# Antibody variants against a carboxymuconolactone decarboxylase-like protein

The target is a carboxymuconolactone decarboxylase-like domain-containing protein from Rhizodiscina lignyota, possibly a single domain of it. The binder is an antibody Fv. All structures, and all verdicts on whether binding rises, falls or holds, are computed rather than measured.

Target sequence: MRLEYTPPNAEDYPPDVQPLVKEITAQRATKGVPLGPLYQTLLISPTFAEPWYRFMQTVRYNSAVPTVYRELSMCRVGAINGAAYEWAHHCPLMIKAGVSEEGAETVRTAARGEAGEGRGLTKEQWTVLRYCDAVSDLKVDDKIFSEMKDLFEGDDKKCLELTMTITSYNAVARFLRAVDVAEMQHVEVGKGTIQHL

Starting design: VH: EVQLVESGGGLVKPGGSLRLSCAASGYSISKHLTHWVRQAPGKGLEWIGYINADDGYTHYNEKFKTRFTISVDKAKNSAYLQMNSLRAEDTAVYYCTRMSIDIAILDYWGQGTLVTVSS VL: DIQMTQSPSSLSASVGDRVTITCRASEDVLIYVAWYQQKPGKVPKLLIYDASNLFTGVPSRFSGTGSGTDYTLTISSLQPEDVATYFCQQDYLYPFTFGQGTKLEIK

Backbone model:
Amino acid sequence: MRLEYTPPNAEDYPPDVQPLVKEITAQRATKGVPLGPLYQTLLISPTFAEPWYRFMQTVRYNSAVPTVYRELSMCRVGAINGAAYEWAHHCPLMIKAGVSEEGAETVRTAARGEAGEGRGLTKEQWTVLRYCDAVSDLKVDDKIFSEMKDLFEGDDKKCLELTMTITSYNAVARFLRAVDVAEMQHVEVGKGTIQHL
Amino acid sequence: EVQLVESGGGLVKPGGSLRLSCAASGYSISKHLTHWVRQAPGKGLEWIGYINADDGYTHYNEKFKTRFTISVDKAKNSAYLQMNSLRAEDTAVYYCTRMSIDIAILDYWGQGTLVTVSS
Amino acid sequence: DIQMTQSPSSLSASVGDRVTITCRASEDVLIYVAWYQQKPGKVPKLLIYDASNLFTGVPSRFSGTGSGTDYTLTISSLQPEDVATYFCQQDYLYPFTFGQGTKLEIK
């Protein structure tokens, strides 16, 4: 960790920040659970933490994108950016949503920008993986975008929301690595322990 | 209007086989995972496995993997549970249930079909 | 496998009472706990998912809380139609596992 964590509990914050901290912890549905390392970091600047929190709540809990595709894209972003924290949290959810165990290994290990089929992923899951890589590498073209759009039967809302999921998780992955949040920068993707955010 | 209807339960002798059906209506099974769960009399619920109807991928509870097979017929919008080498402890009500595509939860359940394994 | 230990096994309460049912996981399931209602001779019905989210069409008197290993279902004001068996389930890791159930009766 390259910065100093702020306190884990709301009562240790300035009075004008305490309402935001209480709101963040209340979203976990468990009273008394302290802030995780990500928000203990973001709250060095409450001005940046608040809009980040509200945006990421939307990405995580208020999307029309099927869970399997959201979680696959979050896992893939973690794998390609070396963000073991993101992988450890989202891999179980991707498997729960129906990605095979072989498919999860493919999401972890496929070469960046690789085109493929089989290896435990459906055609649709491969499309999401390739689109995730293209967004992350700034290599989206009309072909891959059209393939992704066909996956959602032309639904612009789902297309937008998947794209925003990928871009926002790239921001998260880069932030976690840059600041070394929870000392995960040196942990291999797929080898770390899960920590609460 | 989402509905799942199980059928094919009945009395069978130990060592026998039985095929249960799960007919889905109000949605396409190709878009969702179909799970099987059982409930022995006076006991809790026990997860058996699922099928992804899109590619036929199956995942099983290891307890059942060698004796039970889940399959699908997309044209009939139906899933099946083939049970072989049945034992008395397999006596239960068998449910099919859908995992929602949006939030990955078991949101709709069938009424169940009773399987009785006895001599 | 993750064990789900539910308590109490049975419960008797009066209409209008606040009812709580607890469920403990043998290991951390984060928030991935669902609650089901099963009336006699009826299908299981989803009430709560992800520990605290009310499923569509479920009355607001039902609520859930918890994280980690400890989870609670609450009925704020018991109604006669709430007579059922209630199950918790973890849906974090396969195999999915269920609590043994809580039978709720009206006095």

Binder residues carry H: (heavy) or L: (light), and target residues have no prefix. Numbering is sequential along each chain, with no antibody scheme applied.

At the start, the light chain lies against the target helix spanning P92 to A97. L:D91 forms a salt bridge with K96, surrounded by L:Y32, L:Y92, L:Y94 and L:F96. In CDR-H3, H:I101 and H:D102 hydrogen-bond to T67, and H:A104 rests against T67 and A97. CDR-H1 and CDR-H2 reach target loops at G98, S100, T122 and E153.

## 1. H:D54N + H:D55N

The H:D54N + H:D55N variant's engagement with the target likely intensifies, making it the running best. In CDR-H2, H:D54 sits near the similarly charged E124, whereas H:N54 has no lasting contact. H:N55 keeps the packing on T122, and CDR-H3 adds backbone hydrogen bonds to T67 and R70. Asparagine preserves aspartate's shape without its charge, so reduced repulsion is a plausible explanation, though the changes are not separated.

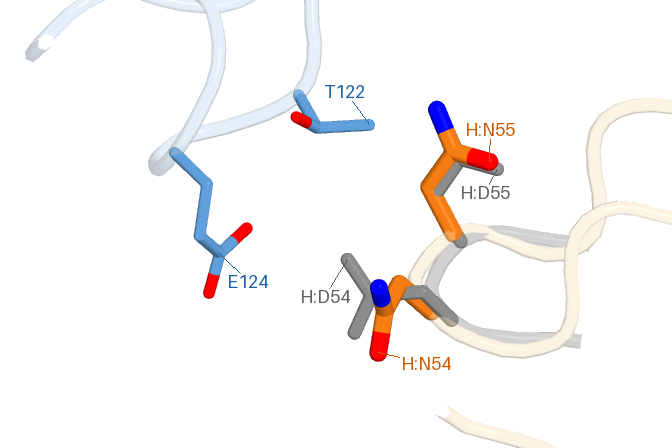
H:D54N + H:D55N near T122 and E124, with old side chains gray, new ones orange and target residues blue. Each close-up shows one of several predicted models, with close polar atoms joined by dashes; a bond that most other predictions lack is treated as absent in the text.

## 2. H:I105V + H:L106I

H:I105V + H:L106I is predicted to outperform the running best and replaces it. Neither CDR-H3 position steadily touches the target, before or after. Elsewhere, H:I101 gives up P66 and a hydrogen bond to T67 while pairing with the V68 backbone. H:M99 reaches K96, H:N54 reaches T122, and H:L33 loosens from G98. The changes may act indirectly by reshaping the loop.

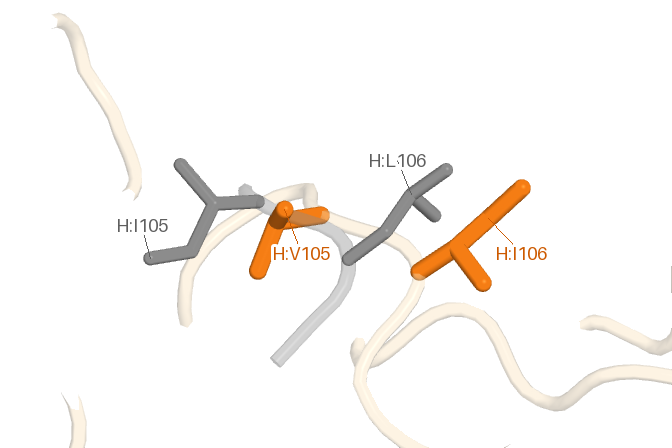
H:I105V + H:L106I, with no target residue near enough to draw.

## 3. H:S28T

The H:S28T variant's predicted affinity is about the same, and the running best stands. Neither serine nor threonine at this CDR-H1 position holds a target contact, so the added methyl group probably matters little. Framework residue L:S67 newly touches A29, without evident benefit.

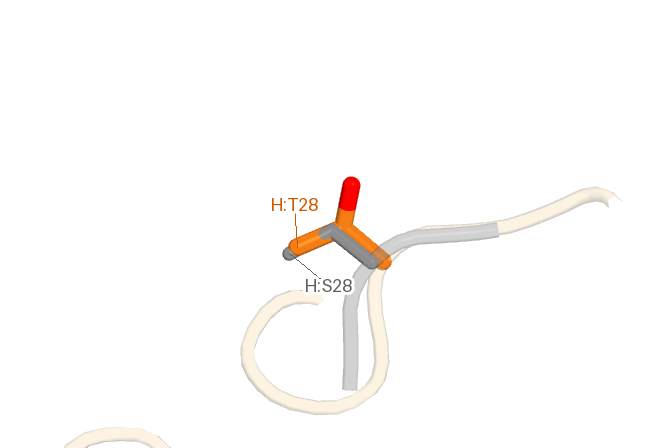
H:S28T, with no target residue within drawing range.

## 4. H:D102S

With H:D102S, engagement likely fades sharply. Serine keeps a hydrogen bond to T67, but this CDR-H3 position loses its backbone-to-backbone pairing there, and the pose shifts. H:I101 slips from V68 back to P66, while H:N54 and H:M99 lose their packing. Aspartate may support the loop shape that aligns these backbones.

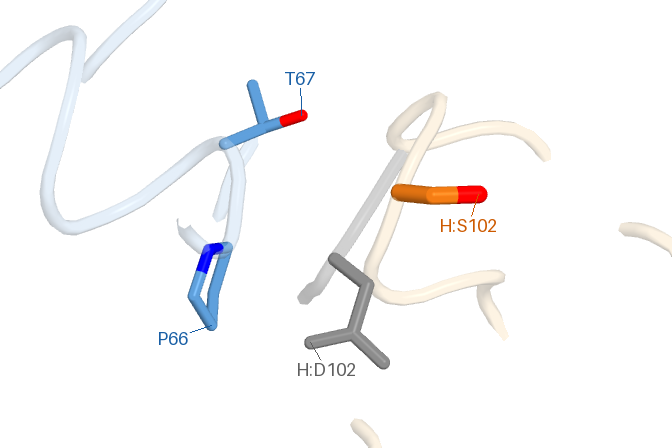
H:D102S beside P66 and T67.

## 5. H:N54L + H:Y57F

H:N54L + H:Y57F is expected to fall far below the running best. Both CDR-H2 positions keep their partners, T122 and S100 respectively, although H:M99 leaves K96. The contacts hardly explain so large a drop. Both changes remove polar groups, which this part of the surface may prefer.

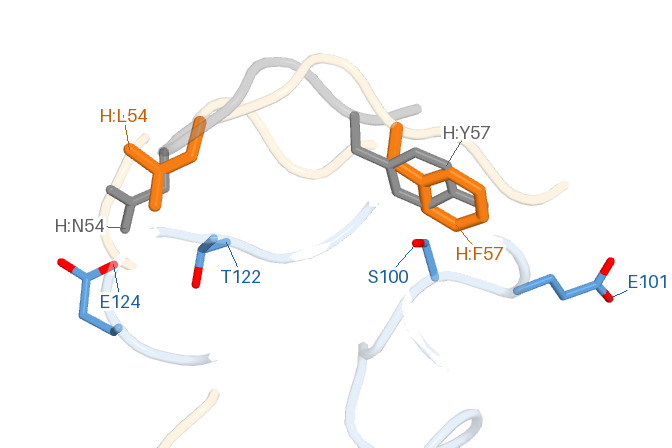
H:N54L + H:Y57F near S100, E101, T122 and E124.

## 6. H:N52R + L:Y32H

Predicted affinity drops steeply for H:N52R + L:Y32H, and no reliable pose emerges. In the running best, H:N52 in CDR-H2 grazes G98, T122 and Q125, while L:Y32 in CDR-L1 packs against L93 and K96. Arginine may be too long for its space, and histidine offers less hydrophobic surface. Either could be responsible.

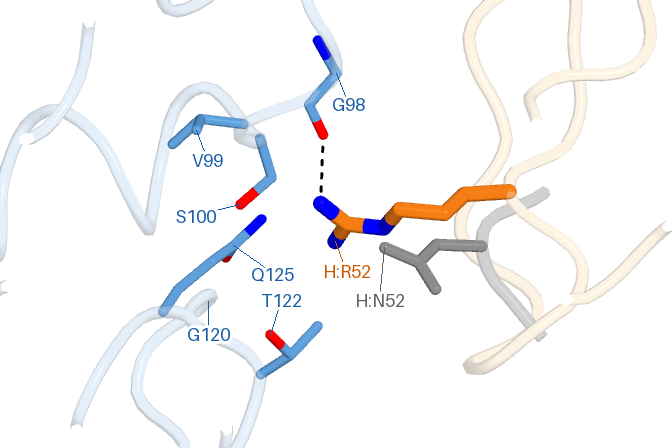
H:N52R near G98, T122 and Q125.

## 7. L:D91A + L:L93I

Engagement likely weakens greatly with L:D91A + L:L93I, and the binder's placement becomes uncertain. In CDR-L3, L:D91 provides a salt bridge and a backbone hydrogen bond to K96, while L:L93 only brushes P92. Alanine cannot pair with lysine's charge, making it the likelier cause, though the isoleucine may contribute.

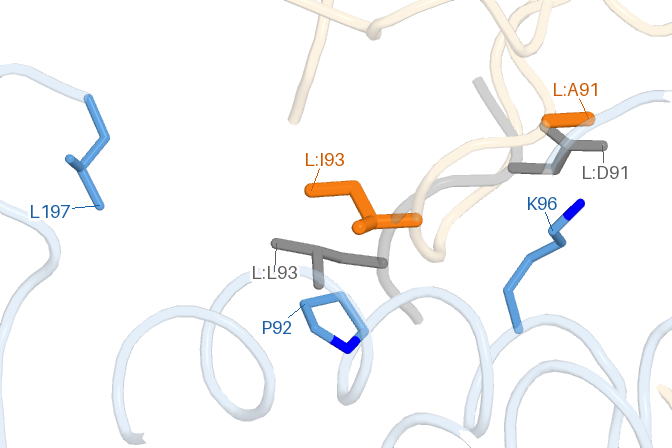
L:D91A + L:L93I near P92, K96 and L197.

## 8. H:A104E

H:A104E is predicted to trail the running best by a wide margin, with no dependable pose. The alanine nestles against T67 and A97, and its backbone hydrogen-bonds to K96. Despite the nearby lysine, a long, charged glutamate probably cannot fit this snug site.

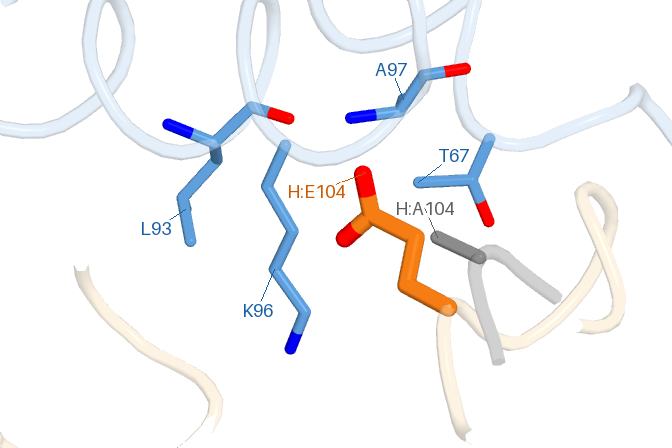
H:A104E among T67, L93, K96 and A97.

## 9. H:L33F + H:M99F

Computed affinity falls far with H:L33F + H:M99F, and the model cannot settle on a pose. Beforehand, H:L33 in CDR-H1 lightly touches A97 and G98, and H:M99 in CDR-H3 packs against K96. Two new rings facing the same helix end may crowd it, but this variant cannot tell their effects apart.

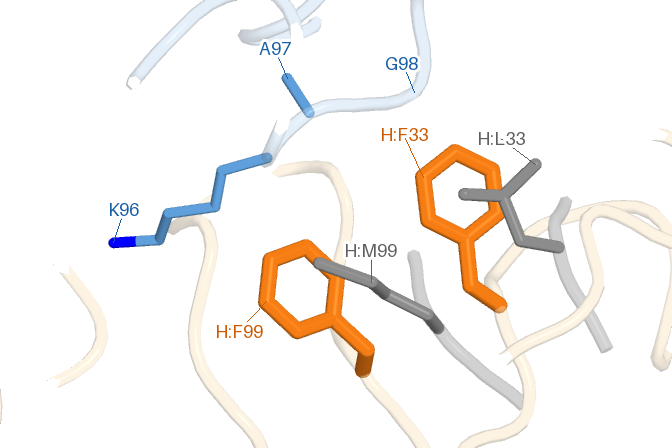
H:L33F + H:M99F near K96, A97 and G98.

## 10. H:I103P + L:F96P

Engagement likely declines severely with H:I103P + L:F96P, leaving no credible pose. The original residues only skim T67 and K96, respectively. Proline restricts the backbone and removes its amide hydrogen, so it could distort CDR-H3 or CDR-L3, both of which carry close contacts.

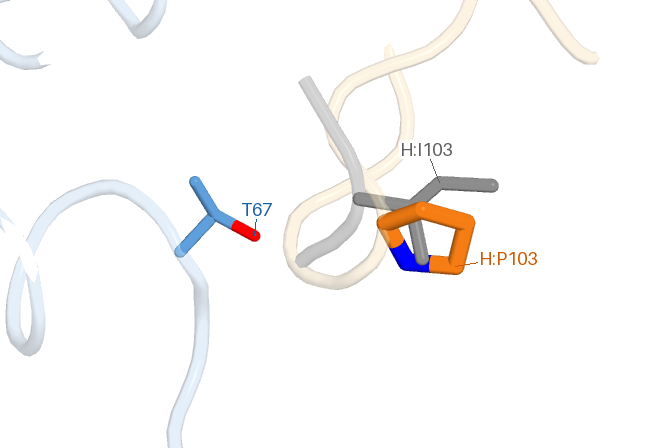
H:I103P near T67, with the variant overlaid on the earlier design's pose.

## 11. L:D91Y

L:D91Y is expected to underperform the running best badly and yields no trustworthy pose. Here the aspartate that pairs with K96 is replaced on its own, by a bulky neutral ring. Together with variant 7, this suggests that the site needs a compact negative charge.

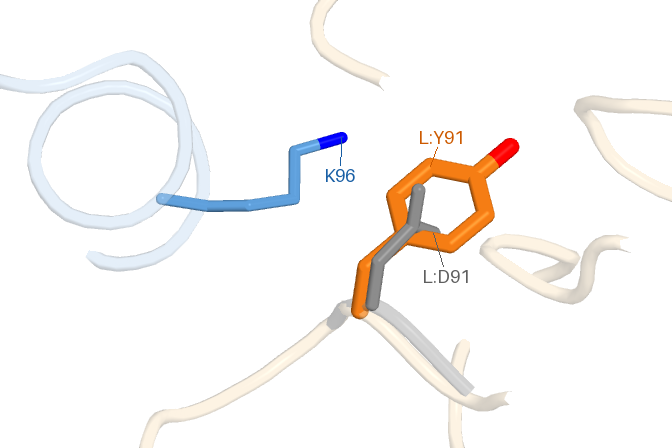
L:D91Y facing K96.

## 12. H:L33I + H:Y50H

Predicted affinity is far lower for H:L33I + H:Y50H, and the pose is unresolved. H:L33 borders A97 and G98, and H:Y50 in CDR-H2 borders G98 and V99. Such faint contacts explain little, though these residues may brace the heavy-chain loops.

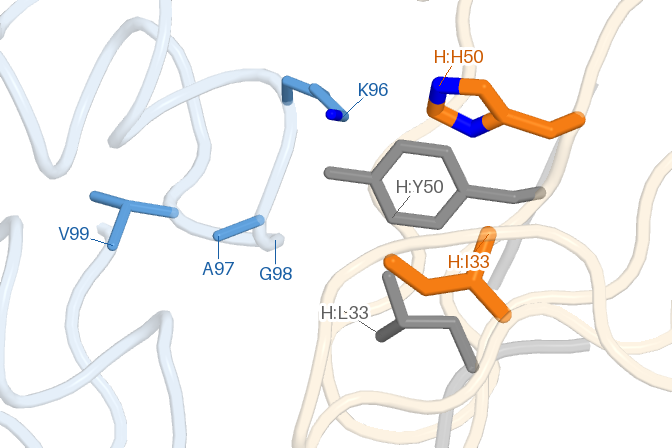
H:L33I + H:Y50H alongside K96, A97, G98 and V99.

## 13. H:N54D + H:A104T

Engagement likely fades with H:N54D + H:A104T. Threonine keeps alanine's contacts and adds a hydrogen bond to K96. Aspartate still packs on T122 but returns a negative charge beside E124. Renewed repulsion would fit variant 1, and crowding at H:104 would fit variant 8, so the cause stays open.

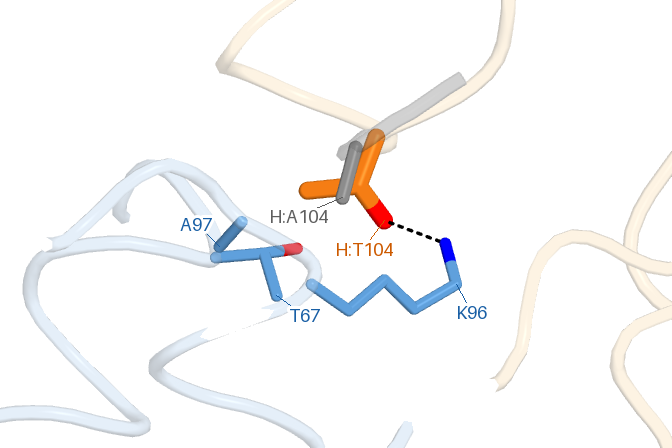
H:A104T next to T67, K96 and A97.

## 14. H:M99F

H:M99F is predicted to beat the running best and is carried forward. Methionine's packing on K96 gives way to phenylalanine's on A97, where a rigid ring may cover the small side chain well. The drop in variant 9 therefore probably comes from H:L33F or from combining the two rings.

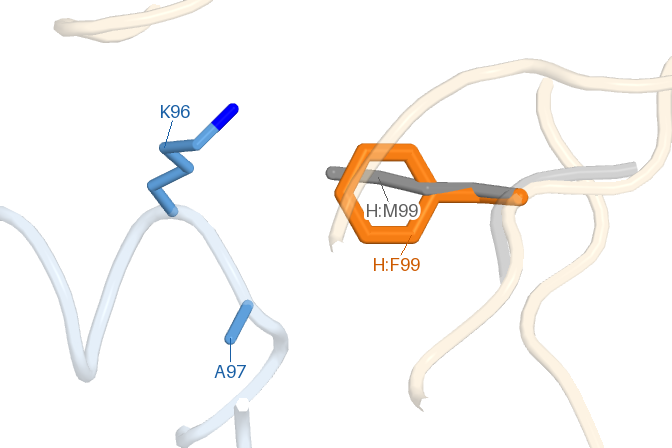
H:M99F beside K96 and A97.

## 15. H:Y57F + L:F96E

Modelled affinity decreases heavily for H:Y57F + L:F96E, with no convincing pose. H:Y57, which packs on S100, loses its hydroxyl. L:F96, at the edge of K96, trades its ring for a charge that may disturb packing between the antibody chains. H:Y57F also appears in variant 5, but never alone, so its role is uncertain.

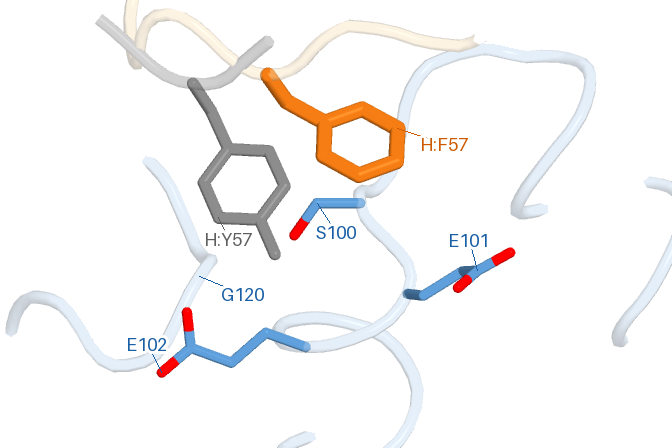
H:Y57F near S100, E101, E102 and G120.

## What this target wants from a binder

The overall best is variant 14, carrying H:D54N + H:D55N + H:I105V + H:L106I + H:M99F. It is predicted to bind far better than the start, with a confidently modelled interface.

Final design: VH: EVQLVESGGGLVKPGGSLRLSCAASGYSISKHLTHWVRQAPGKGLEWIGYINANNGYTHYNEKFKTRFTISVDKAKNSAYLQMNSLRAEDTAVYYCTRFSIDIAVIDYWGQGTLVTVSS VL: DIQMTQSPSSLSASVGDRVTITCRASEDVLIYVAWYQQKPGKVPKLLIYDASNLFTGVPSRFSGTGSGTDYTLTISSLQPEDVATYFCQQDYLYPFTFGQGTKLEIK

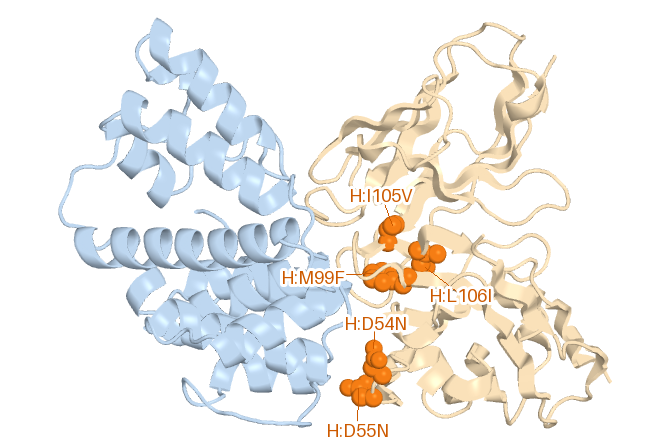
The final complex, with the target pale blue, the binder pale orange and side chains that differ from the start as orange spheres.

The predictions favor an interface centered on K96, with aspartate at L:91 for its charge and tyrosines at L:32, L:92 and L:94 covering the surrounding helix. In CDR-H3, they favor H:I101 and H:D102 pairing with the T67–V68 backbone, a small residue at H:104 and phenylalanine at H:99 against A97. Valine and isoleucine at H:105 and H:106 seem to help indirectly. Neutral, polar asparagines at H:54 and H:55 suit the patch near T122 and E124, while H:Y57 on S100 and the H:K31 salt bridge to E153 persist from the start.

The predictions argue against removing the aspartates at L:91 or H:102 and against glutamate at H:104. Less certainly, since these changes come in pairs, they disfavor negative charge near E124, prolines in the CDR3 loops and replacing lightly touching residues such as H:L33, H:Y50, H:N52 and L:F96.